Student: The nanobody covers a patch of helices, loops and a short strand on ribosomal RNA large subunit methyltransferase H from Synechococcus sp.

The target is: MNPSRCRILAVGKVRRDWIQKGIELYLKRLPGLTVTELRDSSPEKEADSIRAALRPDETLIALMEQGECLGSIPFARRLKQFENERLVFVIGGADGLTAELKLQAQWQLSLSPLTFPHELARLMLVEQLFRAQSIVQGRPYHRA

The starting binder is: EVQLVESGGGLVQAGGSLRLSCVASGITLGDGRNAWYRQPPGNERDWVATIEGDITAYADSVKGRFTVSRDNAKNTLYLQMNSLEPEDTATYYCWDSDARIWGQGTLVTVSS

Here is the predicted structure of the unmutated complex.
């Protein structure tokens, strides 16, 4: 995964300062990765905003509870296979993403079968992207 | 025309087995990323299994009971389902990541 070719589209604002600081901590270690916040609204309006923000050459990765859930090493390997692509990770708001948008994604990704608030999911995604990069680069962050 | 066509669904008693097939046309499955999902009645479509190259992954609810495989000579994805439970009742869909297409689904009903 090349962080400078990746971005995160996330619905809603991070309201808790410690979560925002956590996100920024990991973003520093993923230079070029950006997070764009979209206004929360109905899921249908959020889907319209997401589609308007997508670019034609991007690979869409939708975060959802019912998606493919991988261990850390398989996740890193999957991200490495996308290293020459532009990736956009999409995190829905409180009511999640529409079924239509989830089915259109090239990767339906679950970080955990557990349910988390959207702002915590954002922190988890950035941390997991850093972990995956560390695995691919052979850095000692991941202990496997 | 690009298509994925599932088959092999049906009615089976708990503890039984079924093998689902998904034949691809218009694309080559190759070493790509393919998956099975299932949609229980009244619920969302849930991930079941993925194969990518030689690597497979499974949802916890099916580990040890289901096996995903691919036969590139036949351009076909398979799901072997053993020790079926009533909770496995769903419409099963195959999916191809590169083409971003789904099959139409095959219904599996597991009776107790």
């Amino acid at each position: 995964m090349n962080p400078s070719r990746c971005r995160i589209l996330a619905v809603g604002k991070v309201r808790r300062d410690w979560i925002q600081k956590g996100i920024e901590l990991y973003l520093k270690r993923l230079p070029g990765l950006t997070v764009t916040e979209l206004r929360d609204s109905s899921p249908e309006k959020e889907a319209d905003s997401i589609r308007a923000a997508l670019r034609p050459d991007e690979t869409l990765i939708a975060l959802m509870e019912q998606g493919e859930c991988l261990g850390s090493i398989p996740f890193a390997r999957r991200l490495k296979q996308f290293e020459n692509e532009r990736l956009v990770f999409v995190i829905g708001g409180a009511d999640g993403l529409t079924a239509e948008l989830k089915l259109q994604a090239q990767w339906q990704l679950s970080l955990s079968p557990l349910t988390f608030p959207h702002e915590l999911a954002r922190l988890m995604l950035v941390e997991q992207l850093f972990r995956a990069q560390s695995i691919v680069q052979g850095r000692p962050y991941h202990r496997a | 025309e690009v298509q994925l066509v599932e088959s092999g669904g049906g009615l089976v008693q708990a503890g039984g087995s079924l093998r689902l097939s998904c034949v691809a046309s218009g694309i080559t499955l190759g070493d790509g990323r393919n998956a099975w999902y299932r949609q229980p009645p009244g619920n969302e479509r849930d991930w079941v299994a993925t194969i990518e190259g030689d690597i497979t992954a499974y949802a916890d609810s099916v580990k040890g009971r289901f096996t995903v495989s691919r036969d590139n000579a036949k351009n076909t994805l398979y799901l072997q389902m053993n020790s079926l439970e009533p909770e496995d009742t769903a419409t099963y869909y195959c999916w191809d990541s590169d083409a971003r297409i789904w099959g139409q689904g095959t219904l599996v009903t597991v009776s107790s």

How are mutations judged?

Tutor: Structures and binding changes alike are computed predictions, not laboratory measurements. Each candidate is compared with the baseline, the best design so far. Numbering runs sequentially along each chain, without an antibody scheme.

Student: What do T50V and E52I do in the binder's CDR2?

Tutor: Thr50 hydrogen-bonds to target Glu68, and Glu52 forms a salt bridge with target Arg78. This candidate is predicted to bind far more weakly, with no reliable pose. Hydrophobic side chains probably suit those charged partners poorly, though either mutation could be responsible.

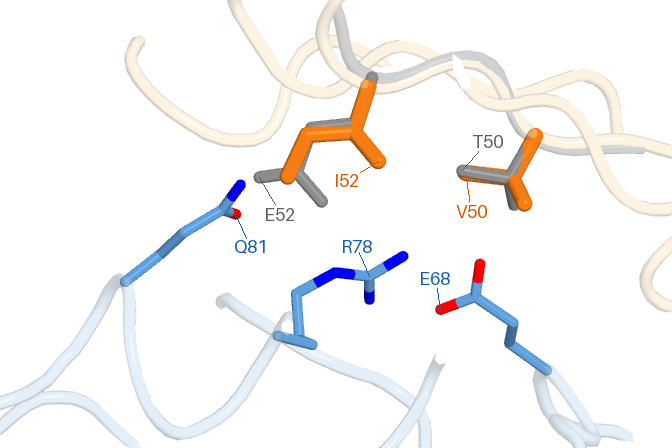
T50V and E52I overlaid on the baseline pose, with old side chains gray, new ones orange, and target Glu68, Arg78 and Gln81 blue. Only one of the repeated predictions is pictured each time, with dashes for its possible hydrogen bonds; the text follows the consensus of the predictions, so the two can differ.

Student: And D98E with R100Y, in CDR3?

Tutor: Asp98 grazes target Gln106, while Arg100 lies against it and hydrogen-bonds to it. The modelled interface deteriorates sharply. The binder's placement becomes uncertain, and the two effects cannot be separated.

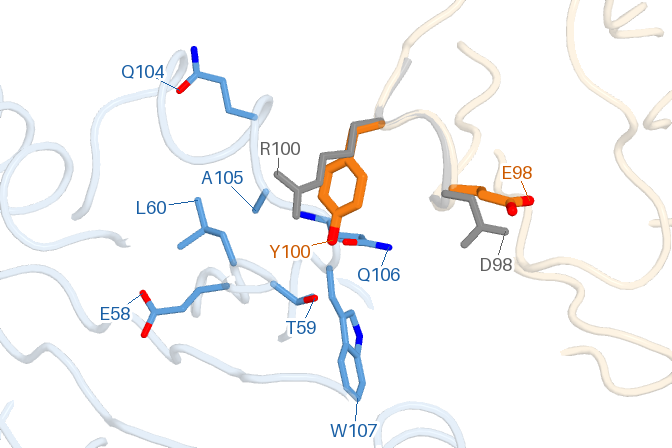
D98E and R100Y on the baseline pose, near target Gln104 to Trp107.

Student: What about R100V alone?

Tutor: It replaces that same partner of Gln106 and is predicted to destabilize the complex greatly. No dependable pose emerges. Valine presumably lacks the reach and polarity needed here.

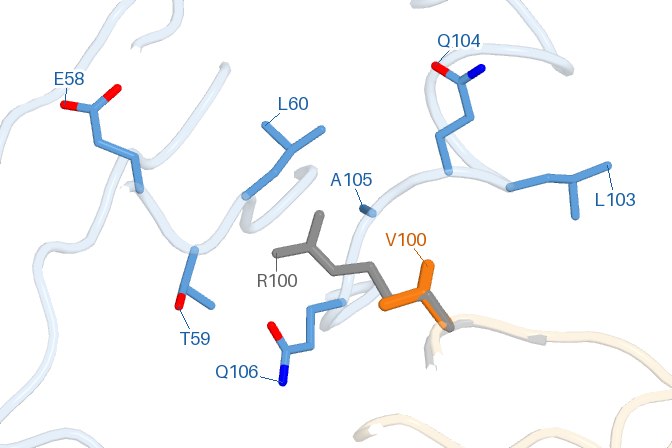
R100V on the baseline pose, near target Leu103 to Gln106.

Student: How does E52Q fare?

Tutor: Glu52 pairs with target Arg78, and the candidate is predicted to bind much more weakly, without settling into place. Glutamine is similar in size but neutral, which suggests that the negative charge matters.

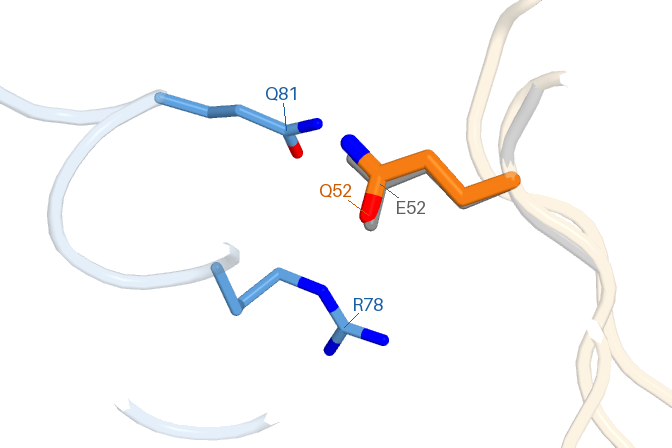
E52Q on the baseline pose, with target Arg78 and Gln81.

Student: What happens with S97K in CDR3?

Tutor: Ser97 only brushes target Gln106. The modelled interface deteriorates severely, leaving no trustworthy pose. That faint contact doesn't explain it, though a long, charged lysine may be hard to accommodate.

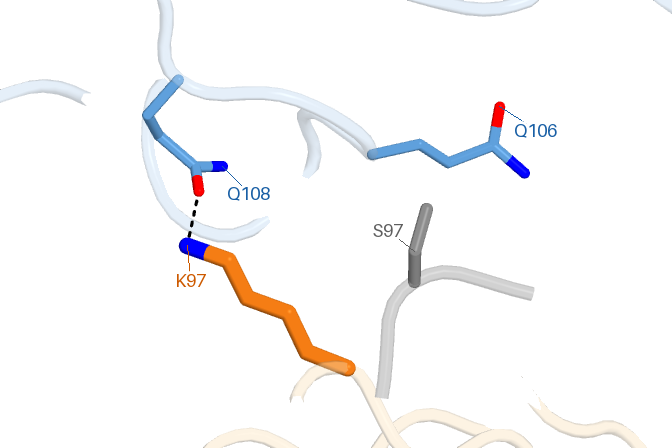
S97K with target Gln106 and Gln108.

Student: And S97T together with R100L?

Tutor: Both original residues meet target Gln106, Arg100 more closely. The pair is predicted to destabilize the complex greatly, and the docking is unresolved. Leucine cannot supply arginine's hydrogen bond, but threonine may contribute too.

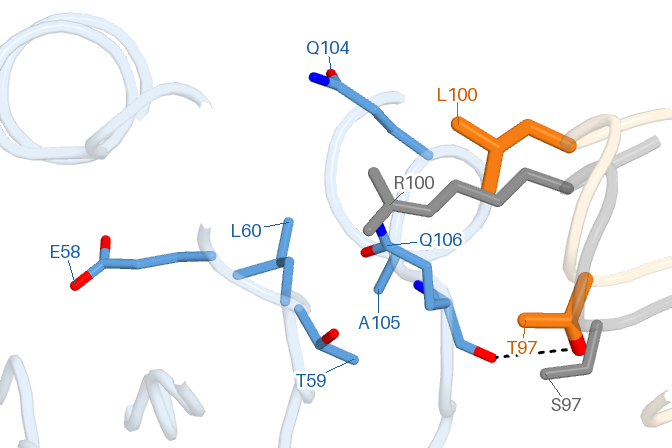
S97T and R100L near target Gln104, Ala105 and Gln106.

Student: What does R100N do?

Tutor: It exchanges the arginine on target Gln106 for a short amide. Binding is predicted to be far weaker, with no clear pose, so polarity alone seems insufficient.

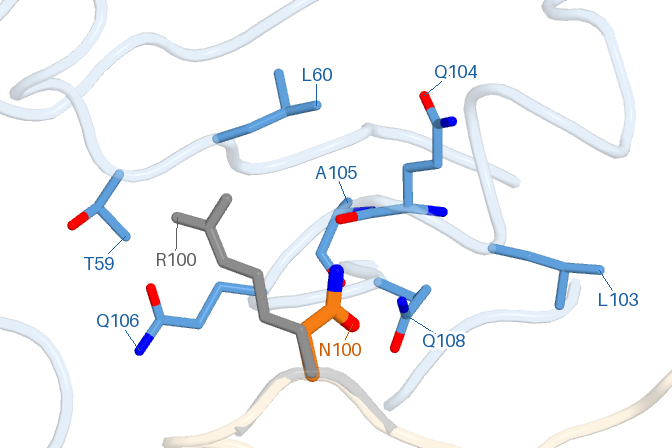
R100N on the baseline pose, near target Leu103 to Gln106.

Student: How about S97L with R100T?

Tutor: These again alter the light touch and the hydrogen bond at target Gln106. The modelled interface deteriorates drastically, and new contacts cannot be assigned. Losing arginine could suffice, although leucine's share is unknown.

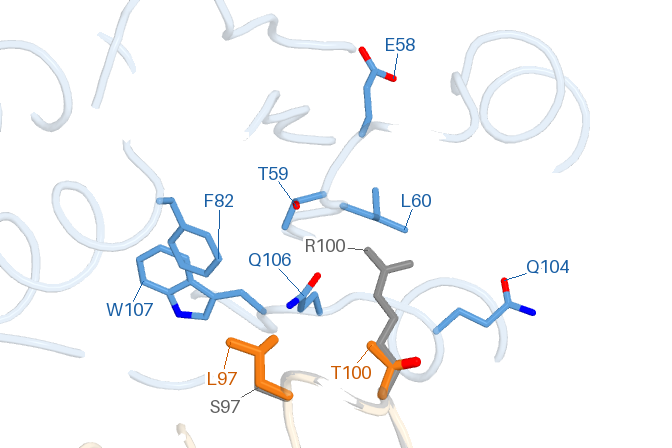
S97L and R100T on the baseline pose, near target Gln104, Gln106 and Trp107.

Student: And W95V, in CDR3?

Tutor: Trp95 rests against target Gln106. This candidate is predicted to bind more tightly and becomes the baseline. Val95 makes no consistent target contact, but binder Arg100 now presses on target Ala105, while binder Arg33 leaves target Trp107. Removing the bulky ring may let its neighbours settle differently.

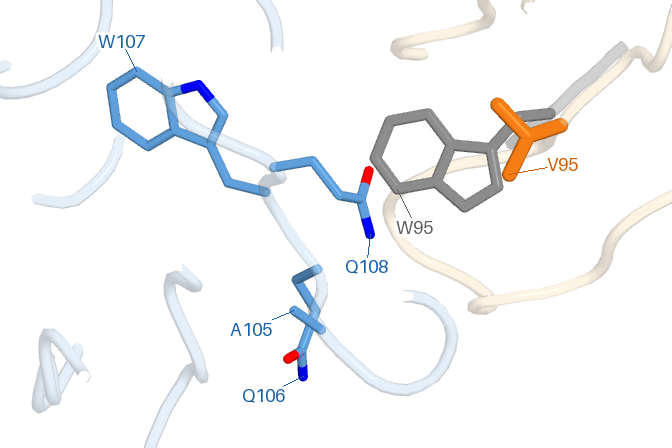
W95V with target Ala105 to Gln108.

Student: What does S97A do on that baseline?

Tutor: Ser97 skims target Gln106, and the mutation is predicted to destabilize the complex, so it is not kept. Alanine touches just as lightly, and binder Tyr37 gains a hydrogen bond to target Gln108. These contacts don't account for the decline.

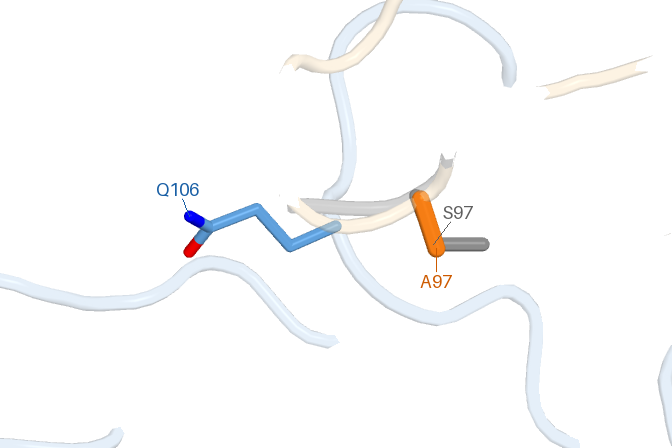
S97A beside target Gln106.

Student: And I55F combined with S97A?

Tutor: Ile55, in CDR2, hardly reaches target Arg77, and Ser97 has its marginal contact with Gln106. The modelled interface improves greatly, and both mutations join W95V in the baseline. Phe55 lies against target Leu70 and Pro74, while Ala97 still grazes Gln106. Since S97A alone is unfavorable, the gain points to phenylalanine, whose ring probably covers hydrophobic surface that isoleucine misses.

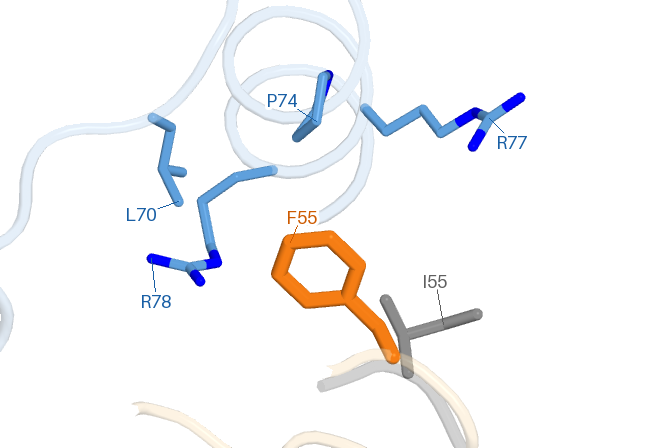
I55F with target Leu70, Pro74, Arg77 and Arg78.

Student: What about R33I in CDR1?

Tutor: Arg33 lies against target Arg78, another positive charge, and hydrogen-bonds to the backbone of target Gln106. The candidate is predicted to bind far more weakly and has no convincing pose. Arginine's hydrogen bond and packing apparently outweigh any repulsion.

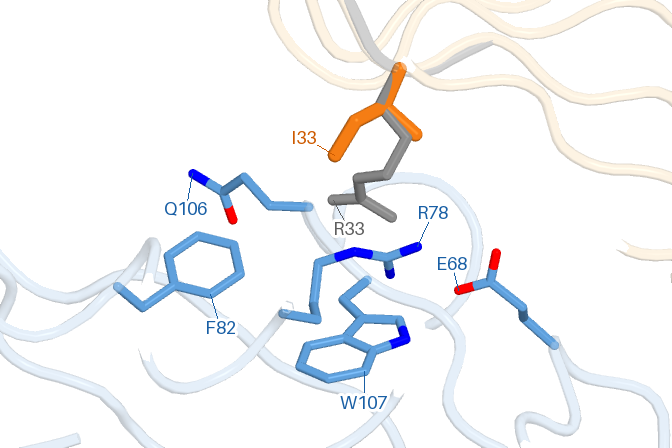
R33I on the baseline pose, near target Arg78, Gln106 and Trp107.

Student: And R33V with R100H?

Tutor: Arg33 spans target Arg78 and Gln106, while Arg100 rests on target Ala105 and Gln106. Together the mutations are predicted to destabilize the complex severely, leaving its arrangement uncertain. Valine cannot make Arg33's hydrogen bond, but this pair doesn't isolate that loss.

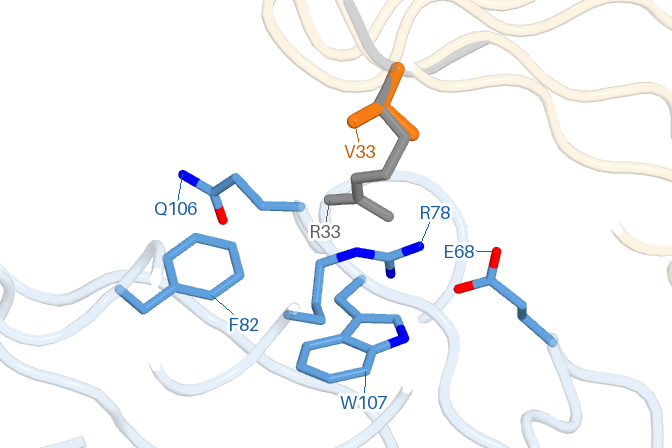
R33V on the baseline pose, near target Arg78, Phe82 and Gln106.

Student: What if R33V comes with F55A?

Tutor: Besides Arg33's contacts, this involves the ring on target Leu70 and Pro74. The modelled interface deteriorates steeply, with no credible placement. Shortening both side chains plausibly removes two supports at once.

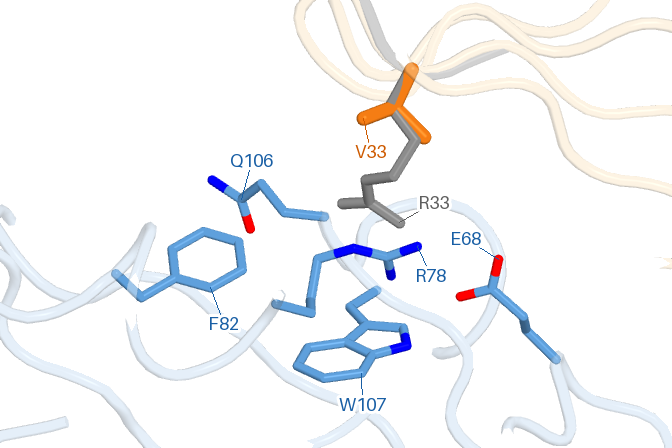
R33V on the baseline pose, with target Glu68, Arg78 and Gln106.

Student: How does R100H fare by itself?

Tutor: Arg100 sits against target Ala105 and Gln106. This candidate is predicted to bind more weakly, though the drop is smaller than with R33V alongside. His100 hydrogen-bonds to the target backbone at Leu103, Gln104 and Ala105 and nestles against the latter two, while binder Trp102 loses its hydrogen bond to Leu103. The new bonds may not repay that loss and the missing Gln106 packing.

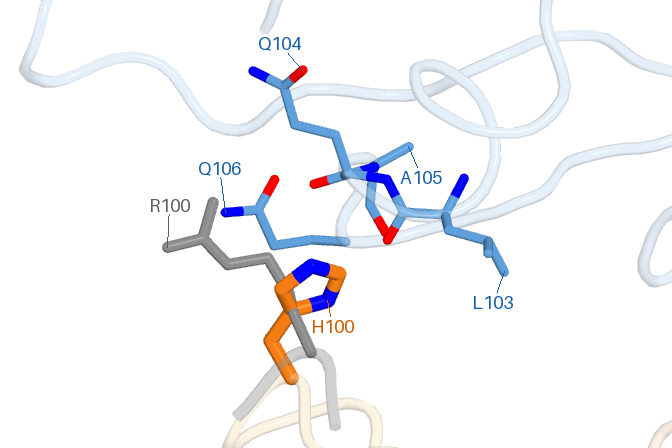
R100H with target Leu103 to Gln106.

Student: And R33F with R100S?

Tutor: Both arginines contact target Gln106, with Arg33 also on Arg78 and Arg100 on Ala105. Binding is predicted to be much weaker. The binder adopts a different pose, with Phe33 against target Arg29 and Pro31, and Ser100 just reaching target Lys28. Together, the arginines probably help hold it at the original site.

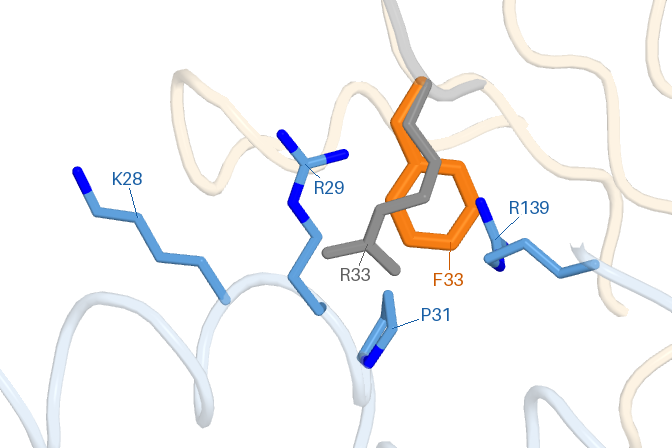
R33F with the old binder overlaid on the new pose, near target Lys28, Arg29 and Pro31.

Student: What do G53E and V95W do?

Tutor: Neither Gly53, in CDR2, nor Val95 touches the target consistently. Predicted binding is about unchanged, so the baseline stays. Glu53 forms a salt bridge with target Arg77, and Trp95 meets target Gln106 and Gln108. Binder Tyr37 gains a hydrogen bond to Gln108, while Arg100 loses its Ala105 contact. The bridge may offset the cost of restoring tryptophan, but G53E is not tested alone.

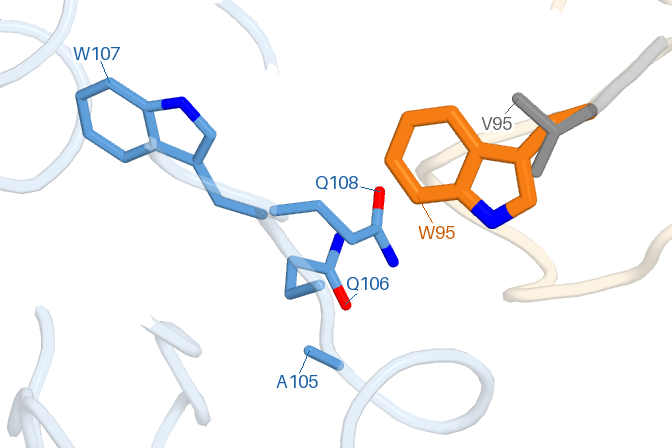
V95W with target Ala105 to Gln108.

Student: Which design is best overall?

Tutor: The one carrying I55F, W95V and S97A. It is predicted to bind far more tightly than the start, with a confidently modelled interface.

Its sequence is: EVQLVESGGGLVQAGGSLRLSCVASGITLGDGRNAWYRQPPGNERDWVATIEGDFTAYADSVKGRFTVSRDNAKNTLYLQMNSLEPEDTATYYCVDADARIWGQGTLVTVSS

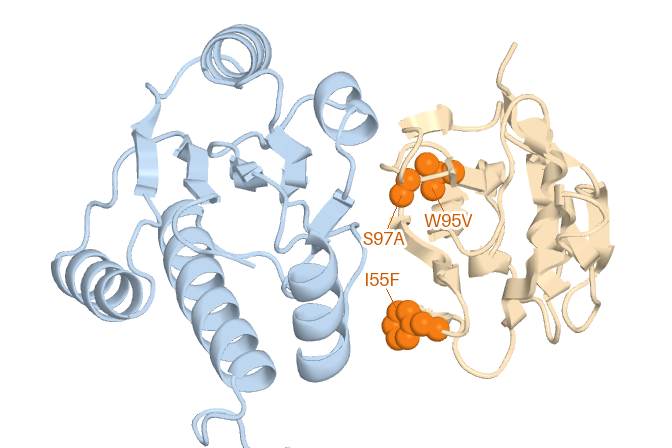
The final complex, with the target pale blue, the binder pale orange, and side chains that differ from the start as orange spheres.

Student: So what does this target want from a binder?

Tutor: The predictions favor a negative charge at binder position 52 facing target Arg78, and a large hydrophobic ring at 55 over target Leu70 and Pro74. They favor arginine at 33, reaching the target's Gln106 backbone, and at 100, along Ala105 and Gln106. Valine does better than tryptophan at 95, while alanine at 97 shows no benefit of its own.

The model also keeps binder Thr50 bonded to target Glu68. In the framework, Glu44 pairs with target Lys102, Arg45 and Trp102 meet target Leu103, and Asp46 and Trp47 line the target loop from Gln66 to Cys69, though no mutation tests these framework contacts.

The predictions argue against neutralizing Glu52, putting lysine at 97, or replacing Arg33 or Arg100, even when doing so removes a nearby like charge or adds hydrogen bonds.